# Side-chain replacements in a nanobody against a DUF1292 protein

The starting design is a nanobody of 121 residues, modelled against a largely helical, acidic site on a DUF1292 domain-containing protein.

Target sequence: MSVSIKEAAMRRDEEGSYVGKTVFELEGHKAGYEINFFSKKGKDWDYSLSFADEPGSEELFLELDARLEEDDELFDLLLDAALDAEQA

Starting nanobody, numbered sequentially rather than by an antibody scheme: QVQLQESGGGLVQAGGSLRLSCAASGRNFSRYGVGWYRQAPGKERELVATIGAYRRTKYADSVRGRFTIARDNAKNTVYLQMNSLNPEDTAVYYCNARRLGISTLELYDYWGQGTQVTVSS

Predicted starting complex, target first:
Amino acid sequence: MSVSIKEAAMRRDEEGSYVGKTVFELEGHKAGYEINFFSKKGKDWDYSLSFADEPGSEELFLELDARLEEDDELFDLLLDAALDAEQA
Amino acid sequence: QVQLQESGGGLVQAGGSLRLSCAASGRNFSRYGVGWYRQAPGKERELVATIGAYRRTKYADSVRGRFTIARDNAKNTVYLQMNSLNPEDTAVYYCNARRLGISTLELYDYWGQGTQVTVSS
């Protein structure tokens, strides 16, 4: 697997909830992606996936979305990137 | 570097329970996903359960509802609670820690030495 991180951010909203994102590219995918993260207390994380800019292949998008549910190494890498950006 | 030590294995009667522990030494264990795998004689090593760094859990179908994986990052320890054990659960159980490095894109992949679980009928 080859992942290129283009941008990452994490902030706390007024209620102390985590709101973040990681923008990334995958080898073999023409489109870039954005994953958005949300967690009230940093314990349980919701996420959503979107194209970062121009839409790409729907088939590849759905495969990636399914992979994010099953591949903790990929999910954790993307969330680590966002969380590490907060303390900067 | 992460070093892993499993404990909690042993002999138990069918229907019984055991709790396995995977104690880690090394830095940043809280950033690793952790899995339990098992290998019975003459069989391939198979996934039992995983818990991600951010506590997403997954279970093999054969253990779903009977086993629970949990982590305590303050103690650098991951547990596998095994209930309703049957003889088919007999195996050596291995702890595994994995992480992709952001700046290196390398897979860090460490294994413990294993602990024997034997379930008698």

The nanobody's CDR1 reaches target D84 through R31. In CDR2, A53 and Y54 lie along the helix carrying target D76 and D80, while R56 and K58 meet the stretch from L68 to F75. CDR3 places R98, R99, L100 and I102 against target E73, L77 and D80.

Every structure and outcome here is computed, not measured. Each round tests a replacement against the reference, the best design up to that point.

## R56K

Q: How does predicted affinity change with R56K?

A: It falls sharply. In CDR2, R56 forms a salt bridge with target D72, hydrogen-bonds to the L68 backbone and rests against E69 and F75. Lysine keeps the charge but yields no reliable pose, suggesting that arginine's broad, flat guanidinium group matters too.

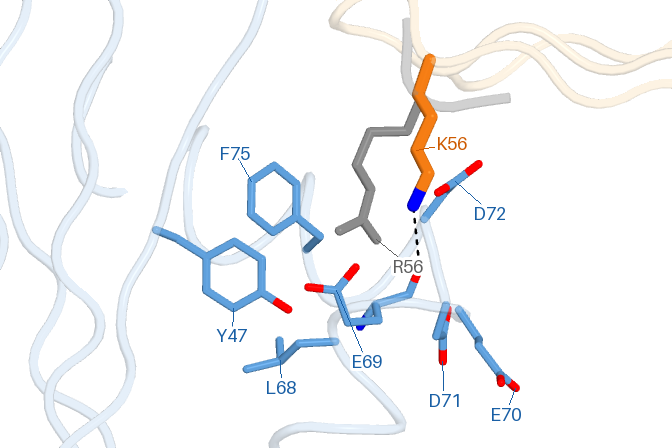
R56K near target L68, D72 and F75, with the old side chain gray, the new one orange and target residues blue. Each close-up shows one of several predicted models, with close polar atoms joined by dashes; some don't hold up in repeat predictions, and the text doesn't count them.

## G52K

Q: What does G52K do to predicted affinity?

A: It lowers it greatly. G52 in CDR2 only grazes target D72 and D76. Lysine might seem a natural partner for these aspartates, but the complex becomes uncertain, perhaps because a long side chain has no room here.

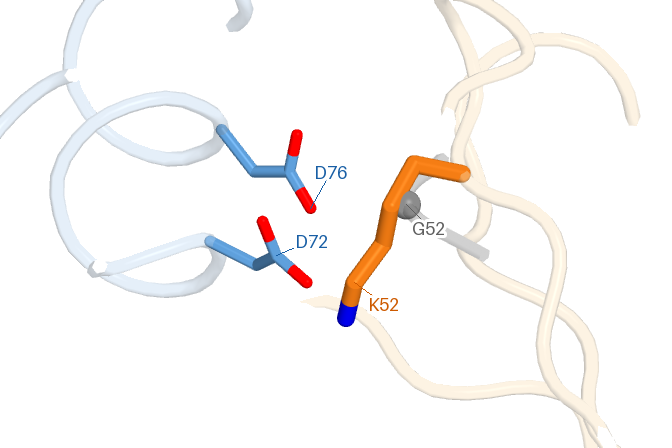
G52K beside target D72 and D76.

## R98H

Q: Should R98H be carried forward?

A: No; it is predicted to weaken binding. R98 in CDR3 lies against target E73, whereas the histidine variant has no dependable placement. Shorter and mostly neutral, histidine is probably a poorer neighbor for glutamate.

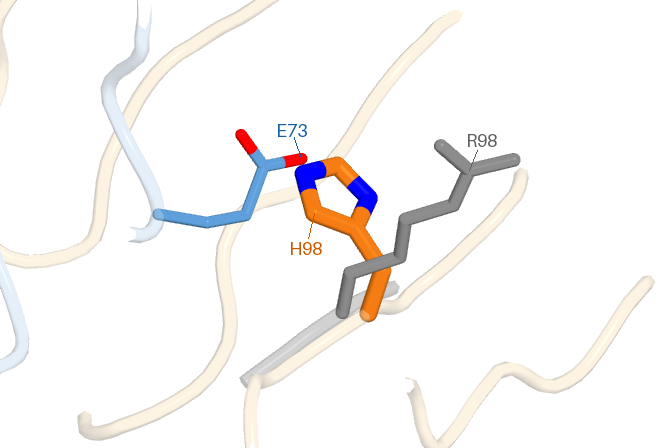
R98H beside target E73.

## R56W

Q: What change in predicted affinity follows R56W?

A: A steep drop. Tryptophan offers a flat surface that might lie against target F75, but it cannot reproduce arginine's salt bridge with D72. No convincing complex emerges, so bulk alone seems insufficient.

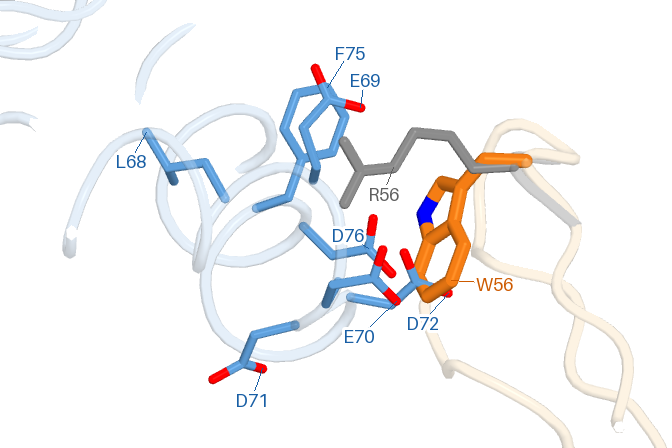
R56W laid onto the earlier design's pose, near target L68, D72 and F75.

## R31T

Q: What does R31T do to modelled binding?

A: It weakens it severely. R31 ties CDR1 to target D84 through a salt bridge, and with threonine the pose is unresolved. A short, neutral side chain presumably lacks both the reach and the charge for that link.

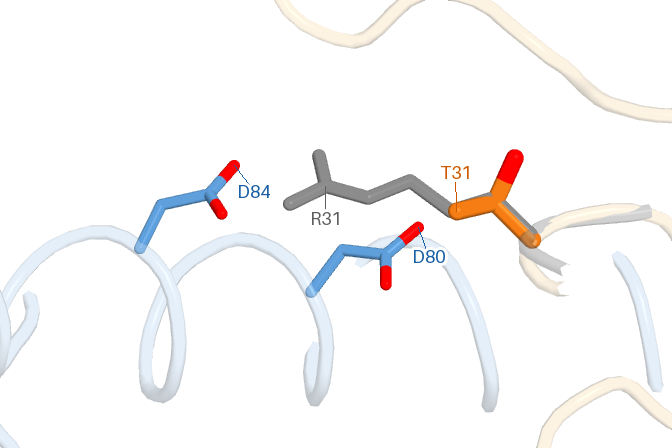
R31T laid onto the earlier design's pose, near target D80 and D84.

## R31K

Q: Is R31K worth keeping?

A: No; predicted binding weakens, though less than with threonine. Lysine retains the salt bridge to target D84 and also lies against D80 and pairs with its charge. These contacts do not explain the decline, but the comparison with threonine suggests that positive charge helps.

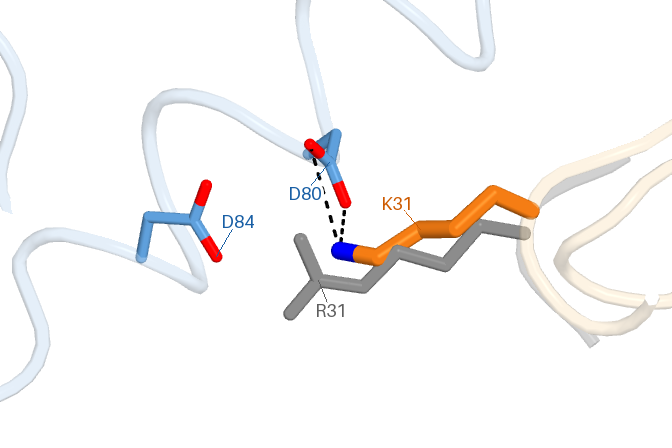
R31K beside target D80 and D84.

## R99H

Q: How does predicted affinity respond to R99H?

A: It falls a long way. R99 in CDR3 makes a salt bridge with target D80, and the histidine variant cannot be placed with confidence. Losing a long, positive side chain beside this acidic helix is a plausible cause.

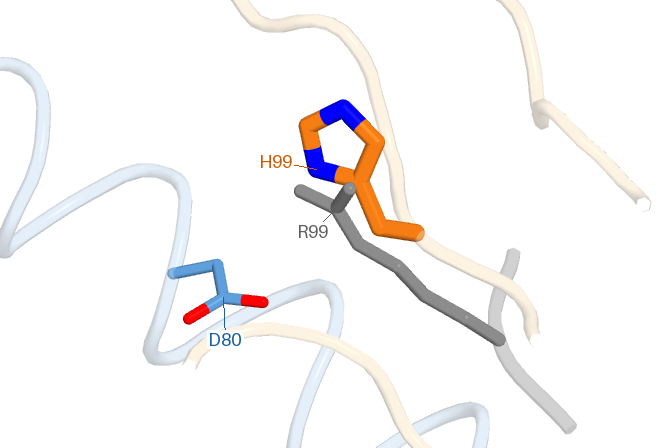
R99H beside target D80.

## R56Q

Q: What does R56Q do to expected affinity?

A: It cuts it heavily. Glutamine could donate a hydrogen bond, as arginine does to the target's L68 backbone, but it is shorter and has no charge for D72. The binding arrangement again becomes uncertain.

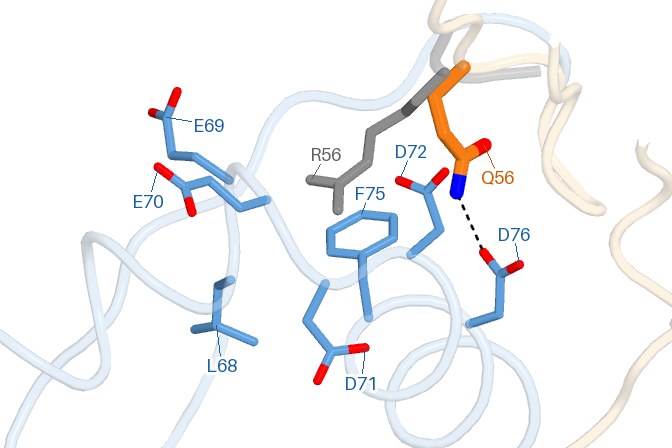
R56Q near target L68, E69, D72 and F75.

## K58H

Q: Should K58H join the design?

A: Yes; it is predicted to strengthen binding, and the variant becomes the reference. K58 in CDR2 hydrogen-bonds to the backbone of target E69, rests on E70 and forms a salt bridge with D72. Histidine preserves the E69 and E70 contacts and gives up the bridge. Its rigid ring may hold those contacts with less loss of flexibility, while R56 still supplies a charge for D72.

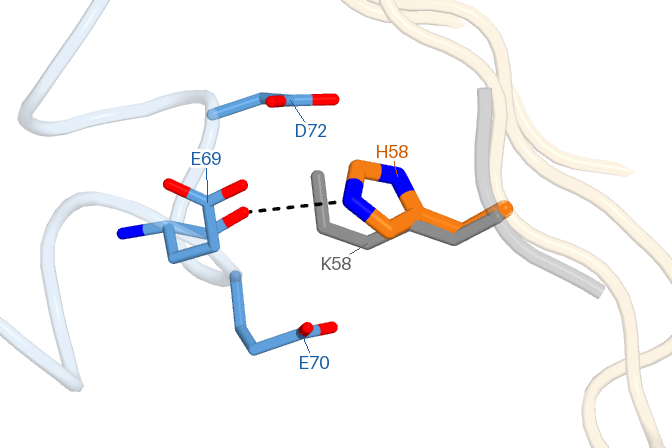
K58H beside target E69, E70 and D72.

## G52S

Q: How does predicted affinity change with G52S?

A: It falls. Serine presses against target D72, which glycine only brushes, but the nanobody's neighboring A53 stops packing against D76. Even a small side chain seems to disturb how CDR2 sits.

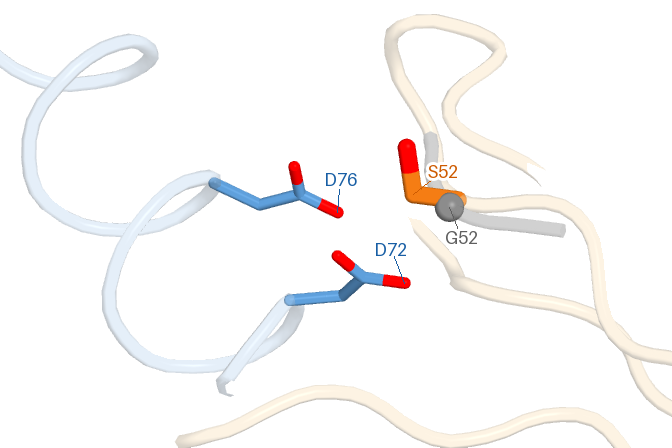
G52S beside target D72 and D76.

## G52L

Q: What does G52L do to modelled affinity?

A: It lowers it drastically. Leucine brings nonpolar bulk to where glycine skims target D72 and D76, and no trustworthy pose results. Taken with lysine and serine, this points to crowding, with larger side chains costing more.

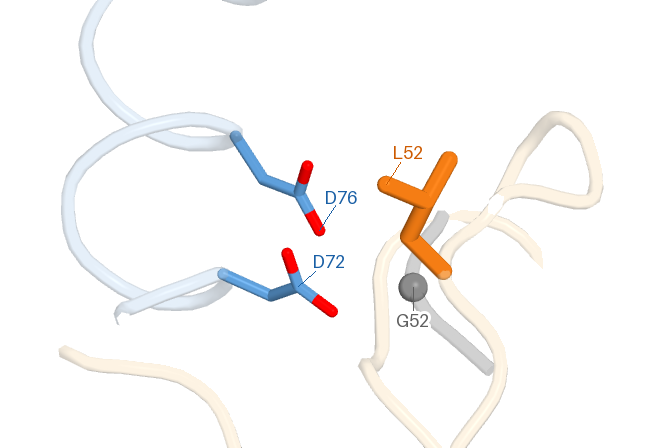
G52L laid onto the earlier design's pose, beside target D72 and D76.

## Y54L

Q: Should Y54L be carried forward?

A: No; it is predicted to undermine binding badly. Y54 in CDR2 spreads across target D76, L79, D80 and L83 and hydrogen-bonds to D80. With leucine, the complex is poorly defined. It could suit the target's leucines, but lacks the broad ring and the hydroxyl that likely serve this mixed surface.

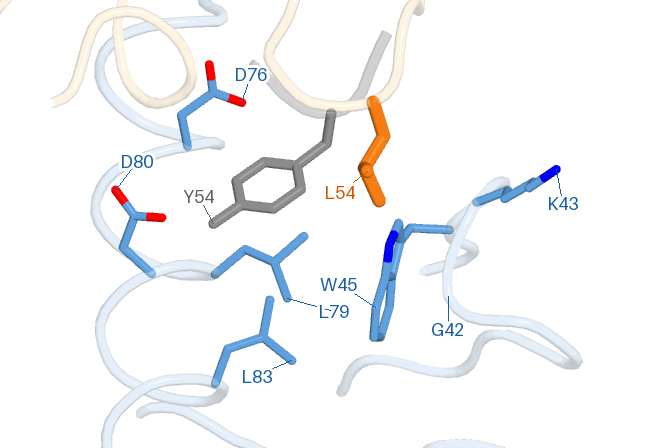
Y54L laid onto the earlier design's pose, near target D76, L79, D80 and L83.

## G101F

Q: What change in predicted affinity follows G101F?

A: A decrease. G101 in CDR3 lightly touches target L77, yet phenylalanine finds no lasting contact. Elsewhere, nanobody I102 gains contact with target I5 and nanobody L107 with E73, while L100 loses its packing against E73. The loop appears to rearrange without putting the ring to use.

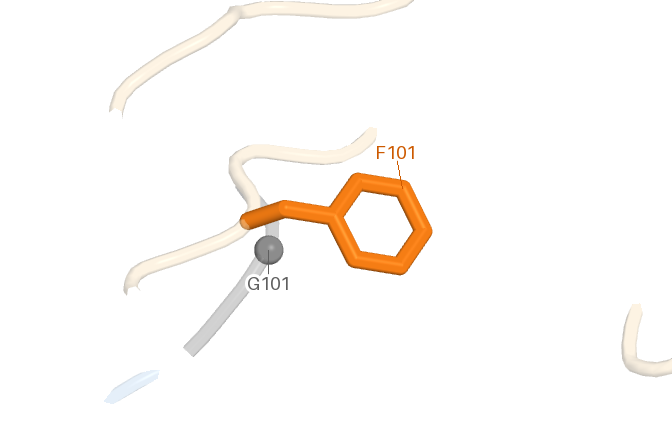
G101F, with no target residue close enough to be drawn.

## L100R

Q: What does L100R do to predicted affinity?

A: It raises it, so this variant, which retains K58H, is the new reference. L100 in CDR3 rests on target E73 and L77. Arginine keeps the L77 contact, and nanobody R98 gains a salt bridge with E73. That bridge and the added positive charge on an acidic target may outweigh the new arginine's closeness to the like-charged target R67.

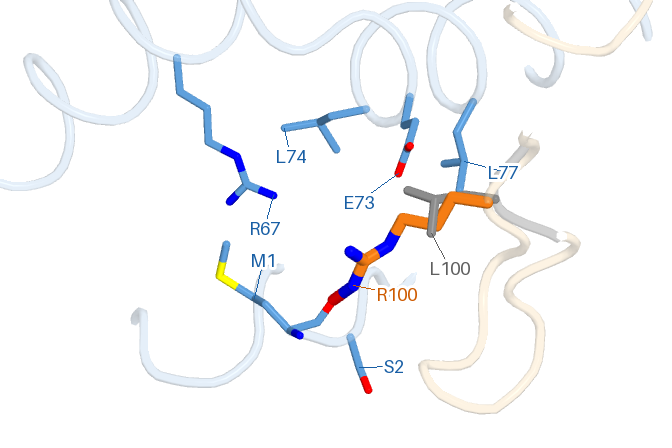
L100R near target M1, R67, E73 and L77.

## R56S

Q: Is R56S worth keeping?

A: No; predicted binding is much weaker. Serine is probably too small to span target L68, E69, D72 and F75 as arginine does. Like lysine, tryptophan and glutamine, it leaves the pose in doubt.

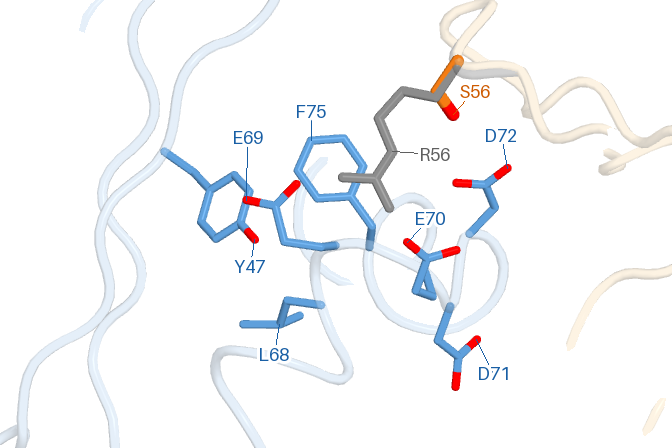
R56S laid onto the earlier design's pose, near target L68, D72 and F75.

## I102T

Q: How does predicted affinity respond to I102T?

A: It rises, and I102T joins K58H and L100R in the reference. By this stage, I102 in CDR3 makes only glancing contact with target V3 and L77. Threonine settles against L77 as nanobody R100 leaves it, and its backbone hydrogen-bonds to that of V3, in a target strand. The smaller, still branched side chain may let the main chains approach.

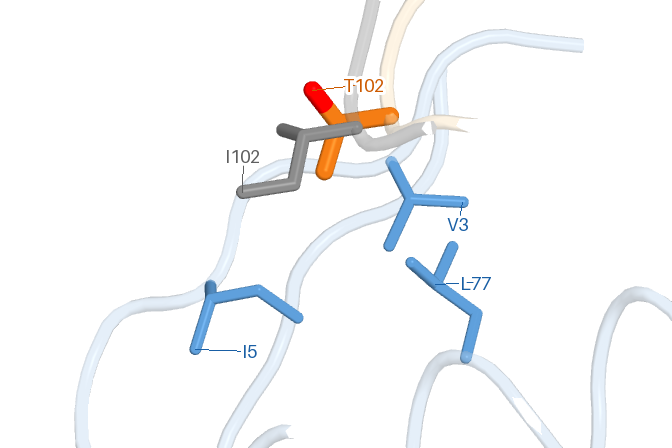
I102T beside target V3, I5 and L77.

## Y54R

Q: What does Y54R do to expected affinity?

A: It reduces it sharply. Arginine could in principle pair with target D76 or D80, but no credible pose is found. As with leucine, the likely loss is tyrosine's ability to cover L79 and L83 while hydrogen-bonding to D80.

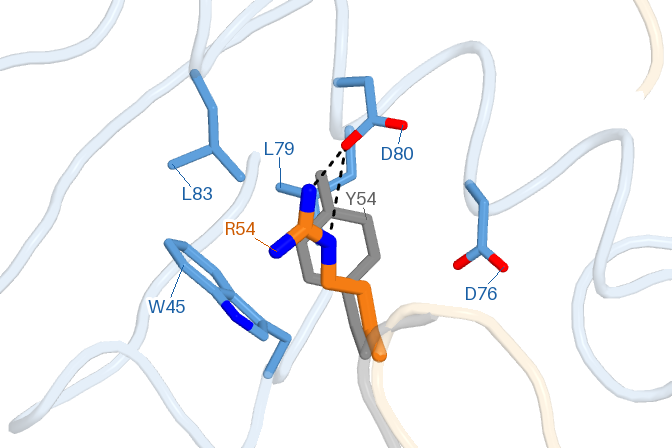
Y54R near target D76, L79, D80 and L83.

## L105V

Q: Should L105V join the design?

A: It is optional; predicted binding is about the same, and the reference stays. Neither leucine nor valine at this CDR3 position touches the target consistently. Nanobody H58 gains a hydrogen bond to target E70, and R99 regains a salt bridge with D80 that the reference lacks, without a clear benefit.

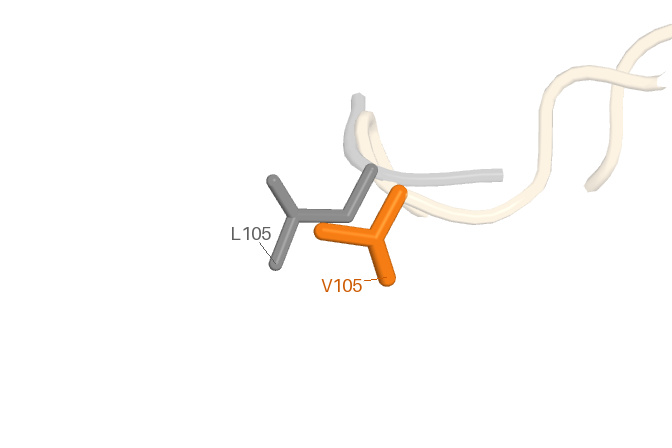
L105V, with no target residue close enough to be drawn.

## The resulting design

The best design is K58H+L100R+I102T, with a confidently modelled interface and far better predicted binding than the start.

Final sequence: QVQLQESGGGLVQAGGSLRLSCAASGRNFSRYGVGWYRQAPGKERELVATIGAYRRTHYADSVRGRFTIARDNAKNTVYLQMNSLNPEDTAVYYCNARRRGTSTLELYDYWGQGTQVTVSS

In this complex, H58 rests on target E70 and hydrogen-bonds to D72. R100 lies against E73 and hydrogen-bonds to the M1 backbone, still near R67. Nanobody T104 also touches target M1.

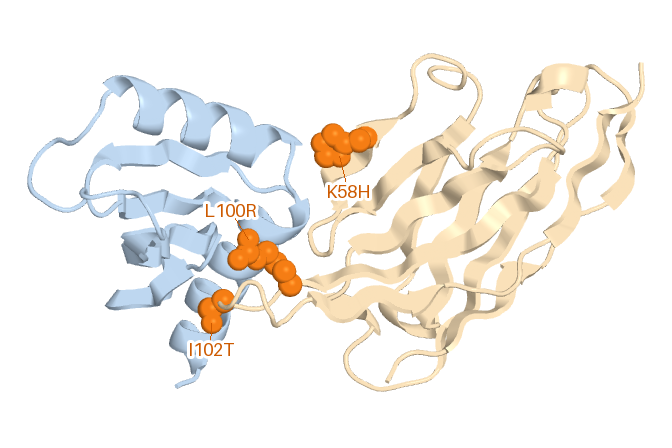
The whole final complex, with the target pale blue, the nanobody pale orange and side chains that differ from the start as orange spheres.

## What this target wants from a binder

The predictions favor arginines facing the acidic helical surface: nanobody R31 at target D84, R56 at D72 and R98 at E73. Lysine falls short at both 31 and 56. Arginine is also preferred to histidine at 99, although its bridge to D80 is not always present.

In CDR2, they favor tyrosine at 54 for the mixed patch of target D76, L79, D80 and L83, glycine at 52, and histidine over lysine at 58. In CDR3, arginine at 100 and threonine at 102 are preferred, in a loop that reaches target M1, V3, E73 and L77. Position 105 accepts leucine or valine.

The predictions argue against bulk at glycines 52 and 101, and against trading away R56 or Y54. They also discourage adding positive charge indiscriminately: it appears to help at 100, but lysine at 52 and arginine at 54 both carry a large predicted cost.